The binding site on colicin E5-related ribonuclease, a protein from Pseudomonadota, is marked by a tryptophan set in a loop among glycines, a proline and an isoleucine. It offers a binder a broad aromatic surface, while the neighbouring backbone offers polar groups for hydrogen bonds. Around this loop lie a basic patch of lysines and an arginine, and a strand region lined with valines. The binder considered here is a minibinder of 63 residues, built from two helices joined by a loop. All structures and outcomes below are computed, not measured: they are what a structure prediction model leads one to expect, and real binding may differ.

Target sequence: MLMPALCAGLTLIAQIQNGIGMPVANVTIDSKITGQLGARGWTQQGVRTVISDGPVGTTFDNRSASKTPDGLPRNDPASVYGSKNGYVVVNNRTGEVVQVSGKNGPGWIPDSRIQWK

Starting binder sequence: PSELELLEREERRLIRAQKRLQRDFYENHPGVGFGAAEDEFDREFDRLDRRLKRAMARRAALQ

Computed backbone of the complex, before any changes:
Amino acid sequence: MLMPALCAGLTLIAQIQNGIGMPVANVTIDSKITGQLGARGWTQQGVRTVISDGPVGTTFDNRSASKTPDGLPRNDPASVYGSKNGYVVVNNRTGEVVQVSGKNGPGWIPDSRIQWK
Amino acid sequence: PSELELLEREERRLIRAQKRLQRDFYENHPGVGFGAAEDEFDREFDRLDRRLKRAMARRAALQ
Repeated sequence: MLMPALCAGLTLIAQIQNGIGMPVANVTIDSKITGQLGARGWTQQGVRTVISDGPVGTTFDNRSASKTPDGLPRNDPASVYGSKNGYVVVNNRTGEVVQVSGKNGPGWIPDSRIQWK
Repeated sequence: PSELELLEREERRLIRAQKRLQRDFYENHPGVGFGAAEDEFDREFDRLDRRLKRAMARRAALQ
């Protein structure tokens, strides 16, 4: 009775804060990322599917102004979705897909700057 | 060496080059996320990846 109640409280907080992730409806994929999807082994649906499964890591979006669709730099936390064999990085404030990895690519290694869950 | 063997050697070299590029980049840019320096990294990675994909496709067609 004692420890399960404390674990339930902690689990609720973590699931509410982290388990939802970015709602798929709020996710945007610009033309740069769209152009990379096929070459890197992704489909639009595949990206949305891994996002719907919830975050598996954290990182940071600090893209320069020249690399954003609105010409404004980013300085925001980002979440990672998928697995080490294929992941998508999404800006937590804007819902932008920042990066797609090579999905099962033989030359791709996970970005060591990602903090995995 | 046969064309298949030459393609296999090229694939291995390209895979090693991609892995080295990534390790060097991550080692020299520790800490938070993605930045302007990653644009140069993306271009070189994708250039190597296009060559790798072409070699893999050619080898598959010969088998």

In the starting model, the tryptophan, target W108, meets Q22 and F45 of the binder. Q22, on helix 1, also hydrogen-bonds through its side chain to the backbone of target G107 and I109. On helix 2, binder residues D39, D42 and D46 form salt bridges with the basic patch, made up of target K32, R40 and K67. The loop between the helices runs alongside target R63, V98, Q99 and R113.

The first design carries two replacements in the binder's loop, V32L and G35D. In terms of binding the target, the pair presumably makes the binder superior to the starting design, and it becomes the working design. V32 only brushes target F60 and N62, whereas L32 lies against V89. D35 comes near K67, though only lightly. The larger hydrophobic side chain at position 32 probably suits the valine-lined surface better, but the two replacements are not separated here.

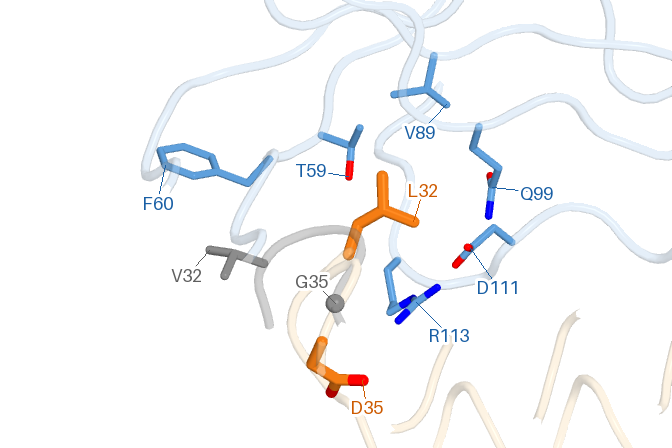
V32L and G35D, with the old side chains in gray, the new ones in orange and target residues, among them V89, Q99 and R113, in blue. The close-ups each come from a single predicted structure, whose polar contacts are dashed; the discussion ignores those that don't recur across predictions.

The next design combines G31E, in the loop, with D42E, on helix 2. Relative to the working design, the pair likely makes the binder neither tighter nor looser, and it is not carried forward. E42 keeps the salt bridges of D42 with target K32 and R40 and its hydrogen bond to Q36, as expected when one acid replaces another. At position 31 the glycine's backbone bond to target R113 is lost, but the backbone of G33 makes one instead. L32 gives up its contact with V89.

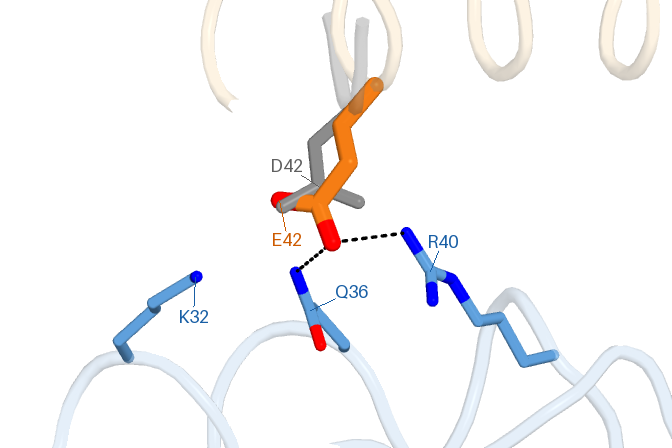
D42E beside target K32, Q36 and R40.

D49A replaces an acid on helix 2 with a small, uncharged residue. It is likely a setback, so D49 stays. The contacts say little about why: both side chains merely touch target A39, and D46 of the binder even settles against that same residue. One possible inference is that a negative charge is useful here, close to the target's basic patch.

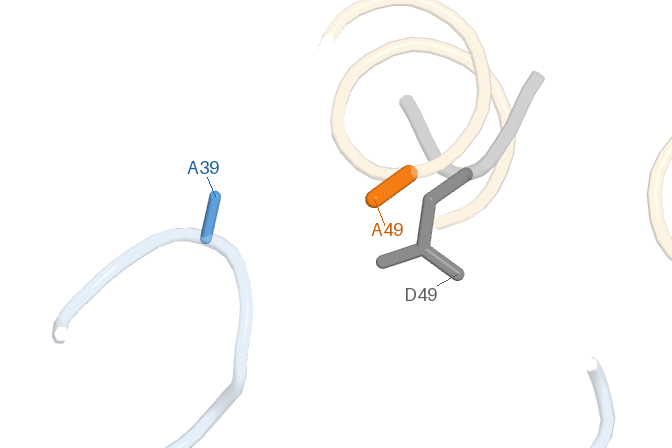
D49A beside target A39.

Y26H, on helix 1, is then tried together with D46E, on helix 2. In terms of binding the target, this pair presumably makes the binder inferior to the working design, which is left unchanged. The side chain of Y26 hydrogen-bonds to the backbone of target I109 and lies against I109, D111 and S112. H26 keeps only D111, to which it hydrogen-bonds. E46 retains the salt bridge with R40, while L32 loses V89. The smaller ring at position 26 probably covers less of the target, although the pair leaves its share of the result open.

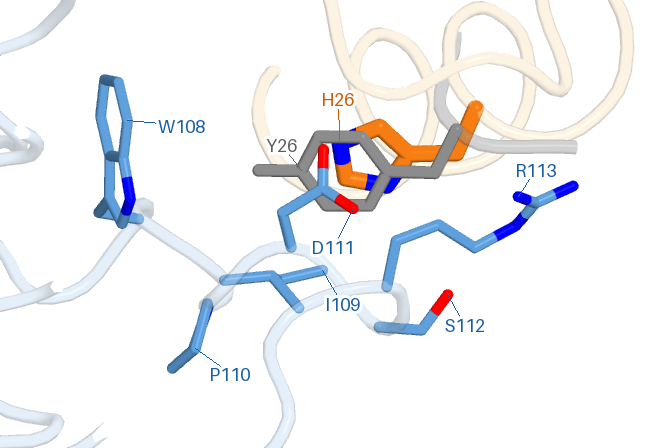
Y26H beside target W108, I109, P110, D111, S112 and R113.

H29N exchanges one polar loop residue for another. Relative to the working design, it likely makes the binder neither tighter nor looser, and H29 is kept. The contact that matters here comes from the binder's backbone, which hydrogen-bonds to target R113 with either residue in place; this may be why the side chain counts for little. Elsewhere, Y26 gains contact with P110 and R23 loses contact with I109.

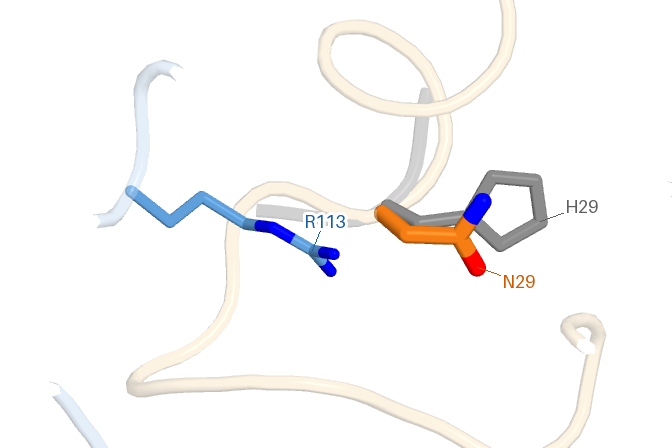
H29N beside target R113.

Two further loop replacements, P30T and F34T, come as a pair. Together they are likely a setback and are not adopted. P30 grazes target R113 and F34 grazes N62 and S64, but neither threonine holds a steady contact. The backbone bond from H29 to R113 disappears as well, as does the contact of L32 with V89. The loop as a whole seems to sit less well, perhaps because a rigid proline and a large aromatic ring are both gone, but the pair does not show which matters more.

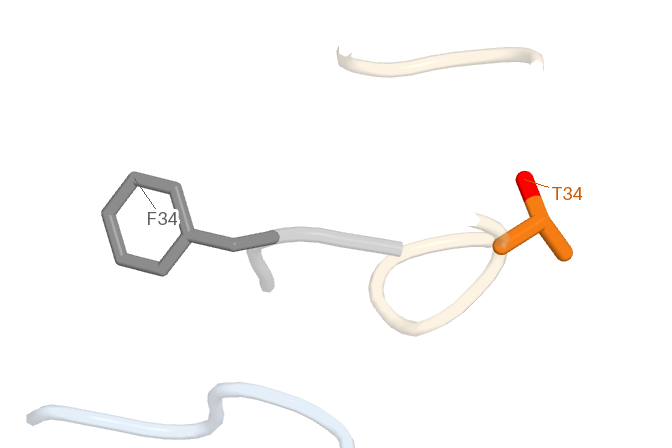
F34T, with no target residue close enough to be drawn.

F34Y keeps an aromatic ring at position 34 and adds a hydroxyl group. In terms of binding the target, it presumably makes the binder on par with the working design, and F34 remains. The light touches of F34 on target N62 and S64 are not held steadily by Y34. Since those contacts are slight to begin with, their loss probably costs little.

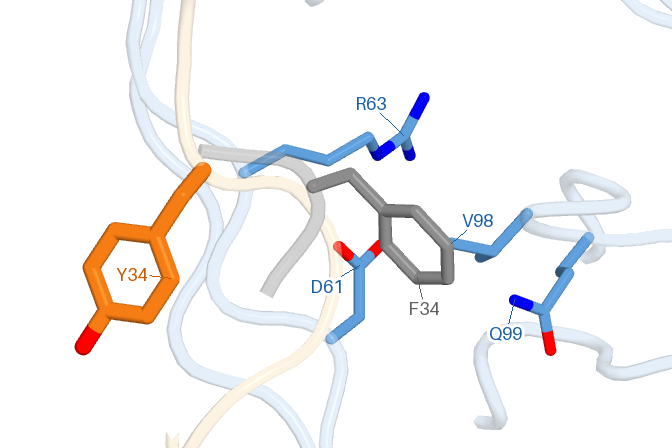
F34Y beside target D61, R63, V98 and Q99.

Q18M, on helix 1, is combined with H29N, seen before on its own. Relative to the working design, the two likely make the binder neither tighter nor looser, and neither is taken up. M18 lies against target G107 just as Q18 does, and the backbone of residue 29 still bonds to R113. M56 of the binder gains contact with P106. A glycine offers no side chain to tell the polar residue from the hydrophobic one, which fits the even result.

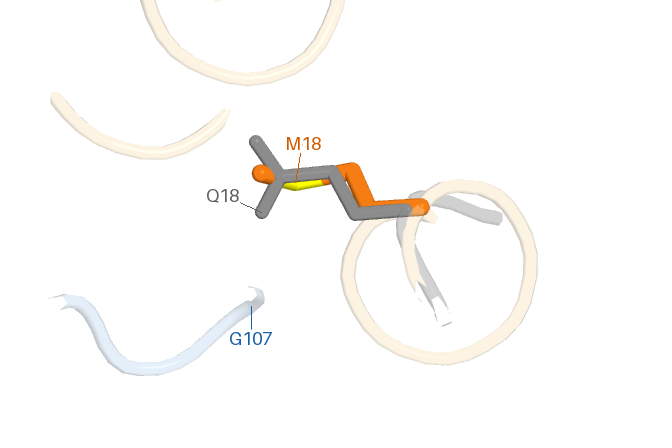
Q18M beside target G107.

F25Y, on helix 1, is joined by D42E, which was earlier paired with G31E. This pair is likely an improvement, and both replacements enter the working design. The contacts do not explain the gain. Y25 grazes target R113 much as F25 does, and E42 keeps its salt bridges with K32 and R40 but loses the hydrogen bond to Q36. Y26 also gives up its hydrogen bond to the backbone of I109. Neither replacement can be credited alone.

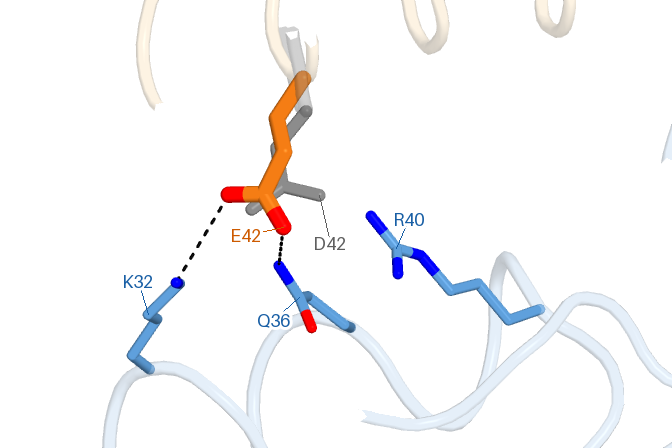
D42E beside target K32, Q36 and R40.

R23G removes a long, charged side chain from helix 1. In terms of binding the target, it presumably makes the binder inferior to the working design, which keeps R23. Both residues only just reach target I109, so the contacts do not account for the loss. Glycine tends to loosen helices, and that may contribute.

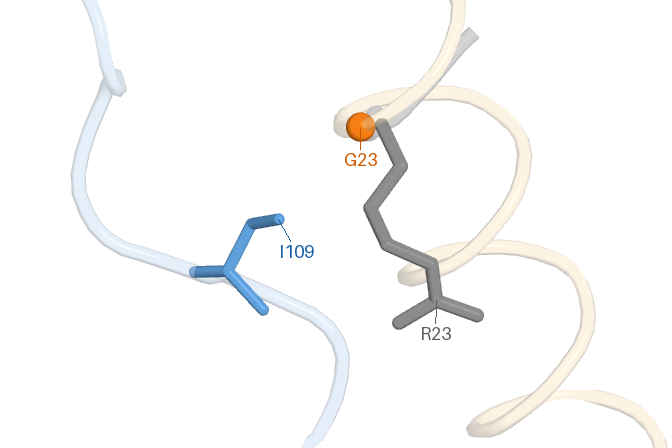
R23G beside target I109.

F45A replaces a large aromatic residue on helix 2, opposite target W108, with a small one. Relative to the working design, it likely makes the binder a much tighter one, and it is carried forward. A45 still lies against W108. In addition, D49 now both hydrogen-bonds to W108 and rests against it, and L32 reaches Q99. A plausible reading is that the smaller side chain leaves room for D49 to meet the tryptophan.

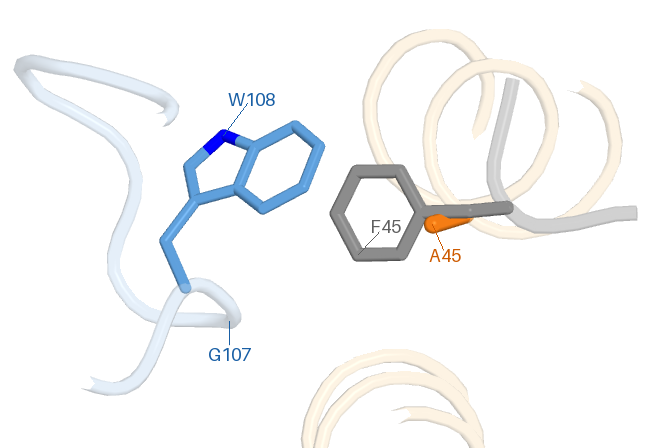
F45A beside target G107 and W108.

G33E puts a charged side chain in the loop. It is likely a setback, and G33 stays. The backbone of G33 pairs with that of target S64, a bond that E33 loses while only skimming N62 and R113. L32 also loses its backbone bond with R63 and its contacts with V89 and V98, although F34 gains R63. A bulky residue here probably disturbs the close fit of the loop.

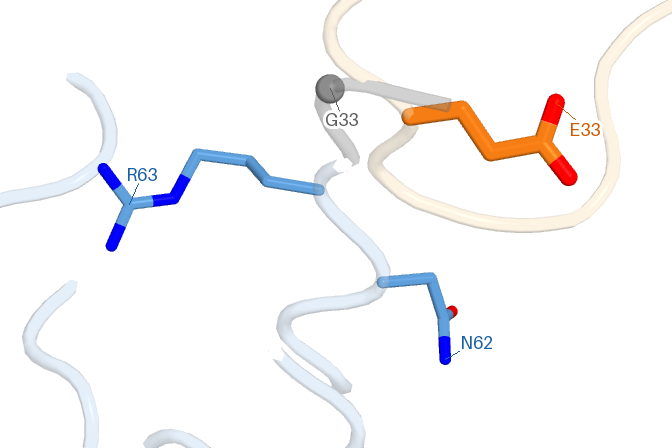
G33E beside target N62 and R63.

E42L and D49N, both on helix 2, are tried together. In terms of binding the target, they presumably make the binder far inferior to the working design, and both are dropped. In the working design, E42 forms salt bridges with target K32 and R40, and D49 holds W108. With the pair in place, the model no longer settles on a reliable position for the binder, so no new contacts can be read. The loss of two negative charges facing a basic surface is a likely contributor.

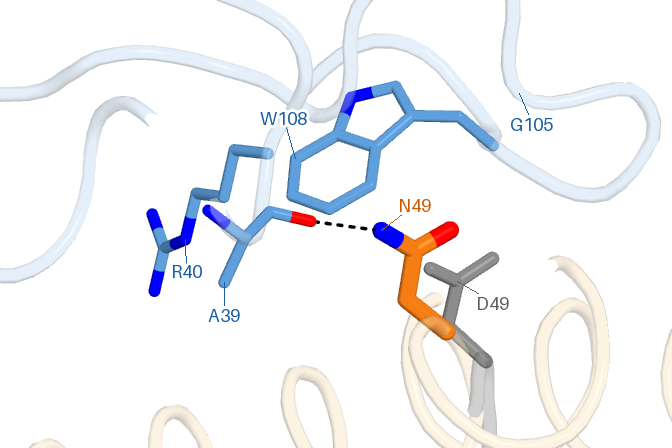
D49N beside target A39, R40, G105 and W108.

R23I, on helix 1, is paired with K53N, on helix 2. Relative to the working design, the two likely make the binder a much looser one, and neither is kept. I23 lies more fully against target I109 than R23 does, yet N53 loses the light touches of K53 on A39 and N104, and Y26 loses R113. These changes seem too small to explain so large a drop.

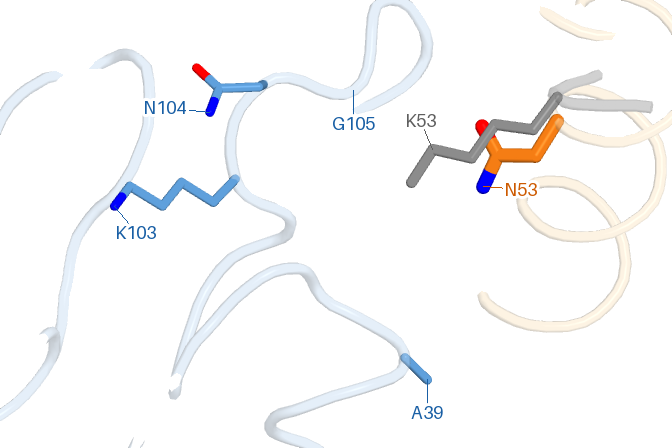
K53N beside target A39, K103, N104 and G105.

R23Y now comes with E38V, at the start of helix 2. The pair is likely a major setback, and the working design stands. Y23 and V38 make fuller contact with target I109 and K67 than the residues they replace, but Y26 loses R113 and L32 loses Q99. Trading an acid for a hydrophobic residue beside a lysine is probably unfavourable, though the pair does not isolate it.

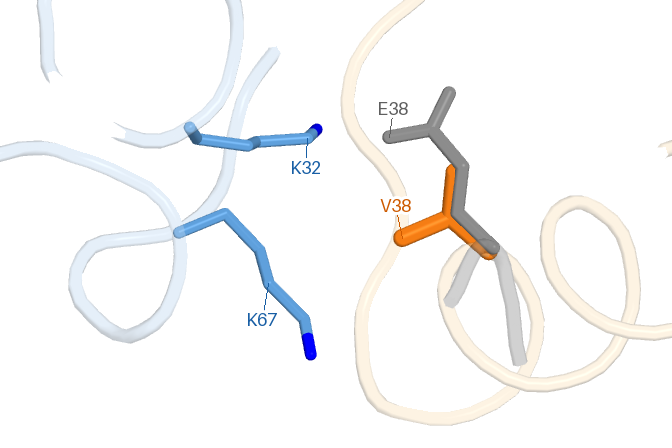
E38V beside target K32 and K67.

Q22N and Y26K both alter the face of helix 1 that meets the tryptophan loop. In terms of binding the target, they presumably make the binder far inferior to the working design, which keeps Q22 and Y26. Q22 hydrogen-bonds to the backbone of target G107 and I109 and lies against W108 and I109, while Y26 covers I109, D111, S112 and R113. With both replaced, the binder has no dependable modelled position. Asparagine is shorter than glutamine and lysine lacks an aromatic ring, so both probably serve this surface less well.

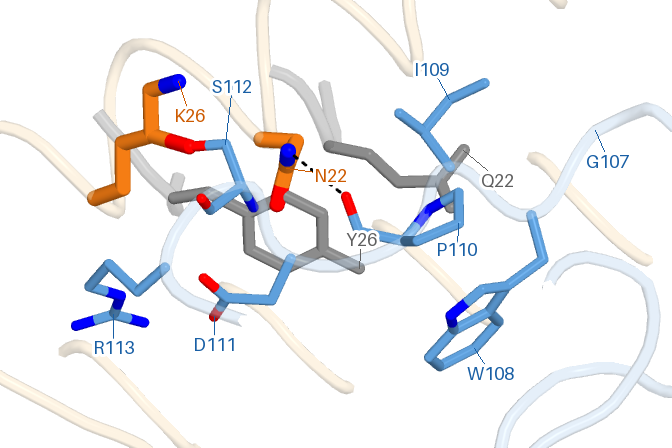
Q22N and Y26K beside target G107, W108, I109, P110, D111, S112 and R113.

P30I returns to the loop proline, this time alone. Relative to the working design, it likely makes the binder a looser one, and P30 is retained. Both residues only graze target R113, but Y26 loses its contact with R113 and L32 loses T59. Proline's rigidity may help to hold the loop in shape.

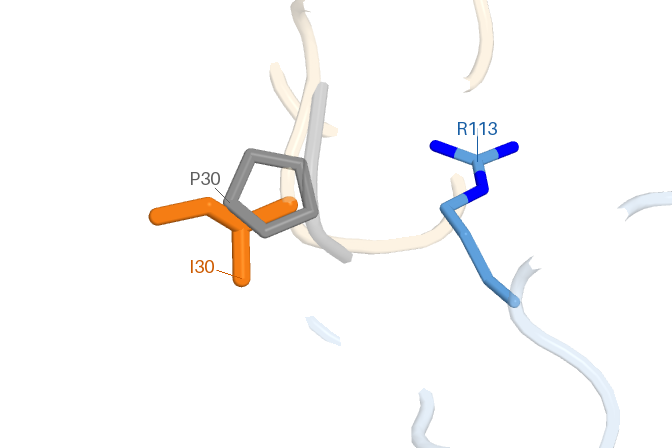
P30I beside target R113.

The best design overall is therefore the one that carries V32L, G35D, F25Y, D42E and F45A, and it is predicted to bind far better than the starting design.

Final binder sequence: PSELELLEREERRLIRAQKRLQRDYYENHPGLGFDAAEDEFEREADRLDRRLKRAMARRAALQ

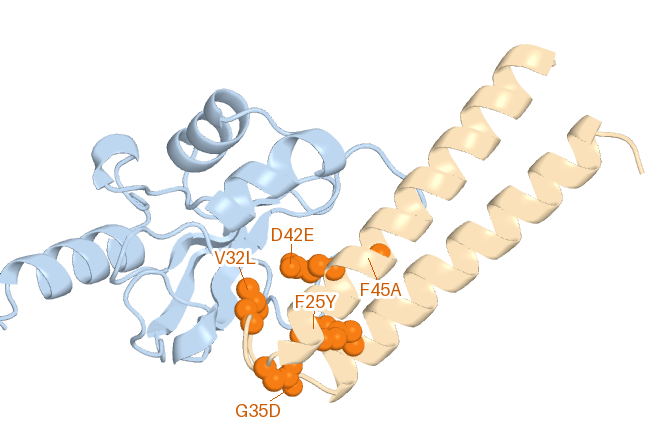
The whole final complex, with the target in pale blue, the binder in pale orange and the side chains that differ from the start as orange spheres.

What the predictions favor is a binder that treats this target as three neighbouring surfaces. Around target W108, they favor a small residue at position 45, an acid at 49, glutamine at 22 and tyrosine at 26. F45A is the clearest single gain, and D49A costs binding even before D49 meets the tryptophan; the evidence for Q22 and Y26 comes only from paired replacements. Against target K32, R40 and K67, they favor acids at 39, 42 and 46. Aspartate and glutamate both keep the salt bridges at 42, whereas leucine there belongs to a pair that fails badly. Along the valine-lined strands and R113, they favor leucine at 32, glycine at 33 and proline at 30, with the loop backbone free to bond to the target. An aromatic residue at 34 seems sufficient, and positions 18 and 29 tolerate change. To be avoided are a bulky charged residue at 33, the loss of acids facing the basic patch, and replacements of R23, even those that add contact with I109, though only R23G is tested alone.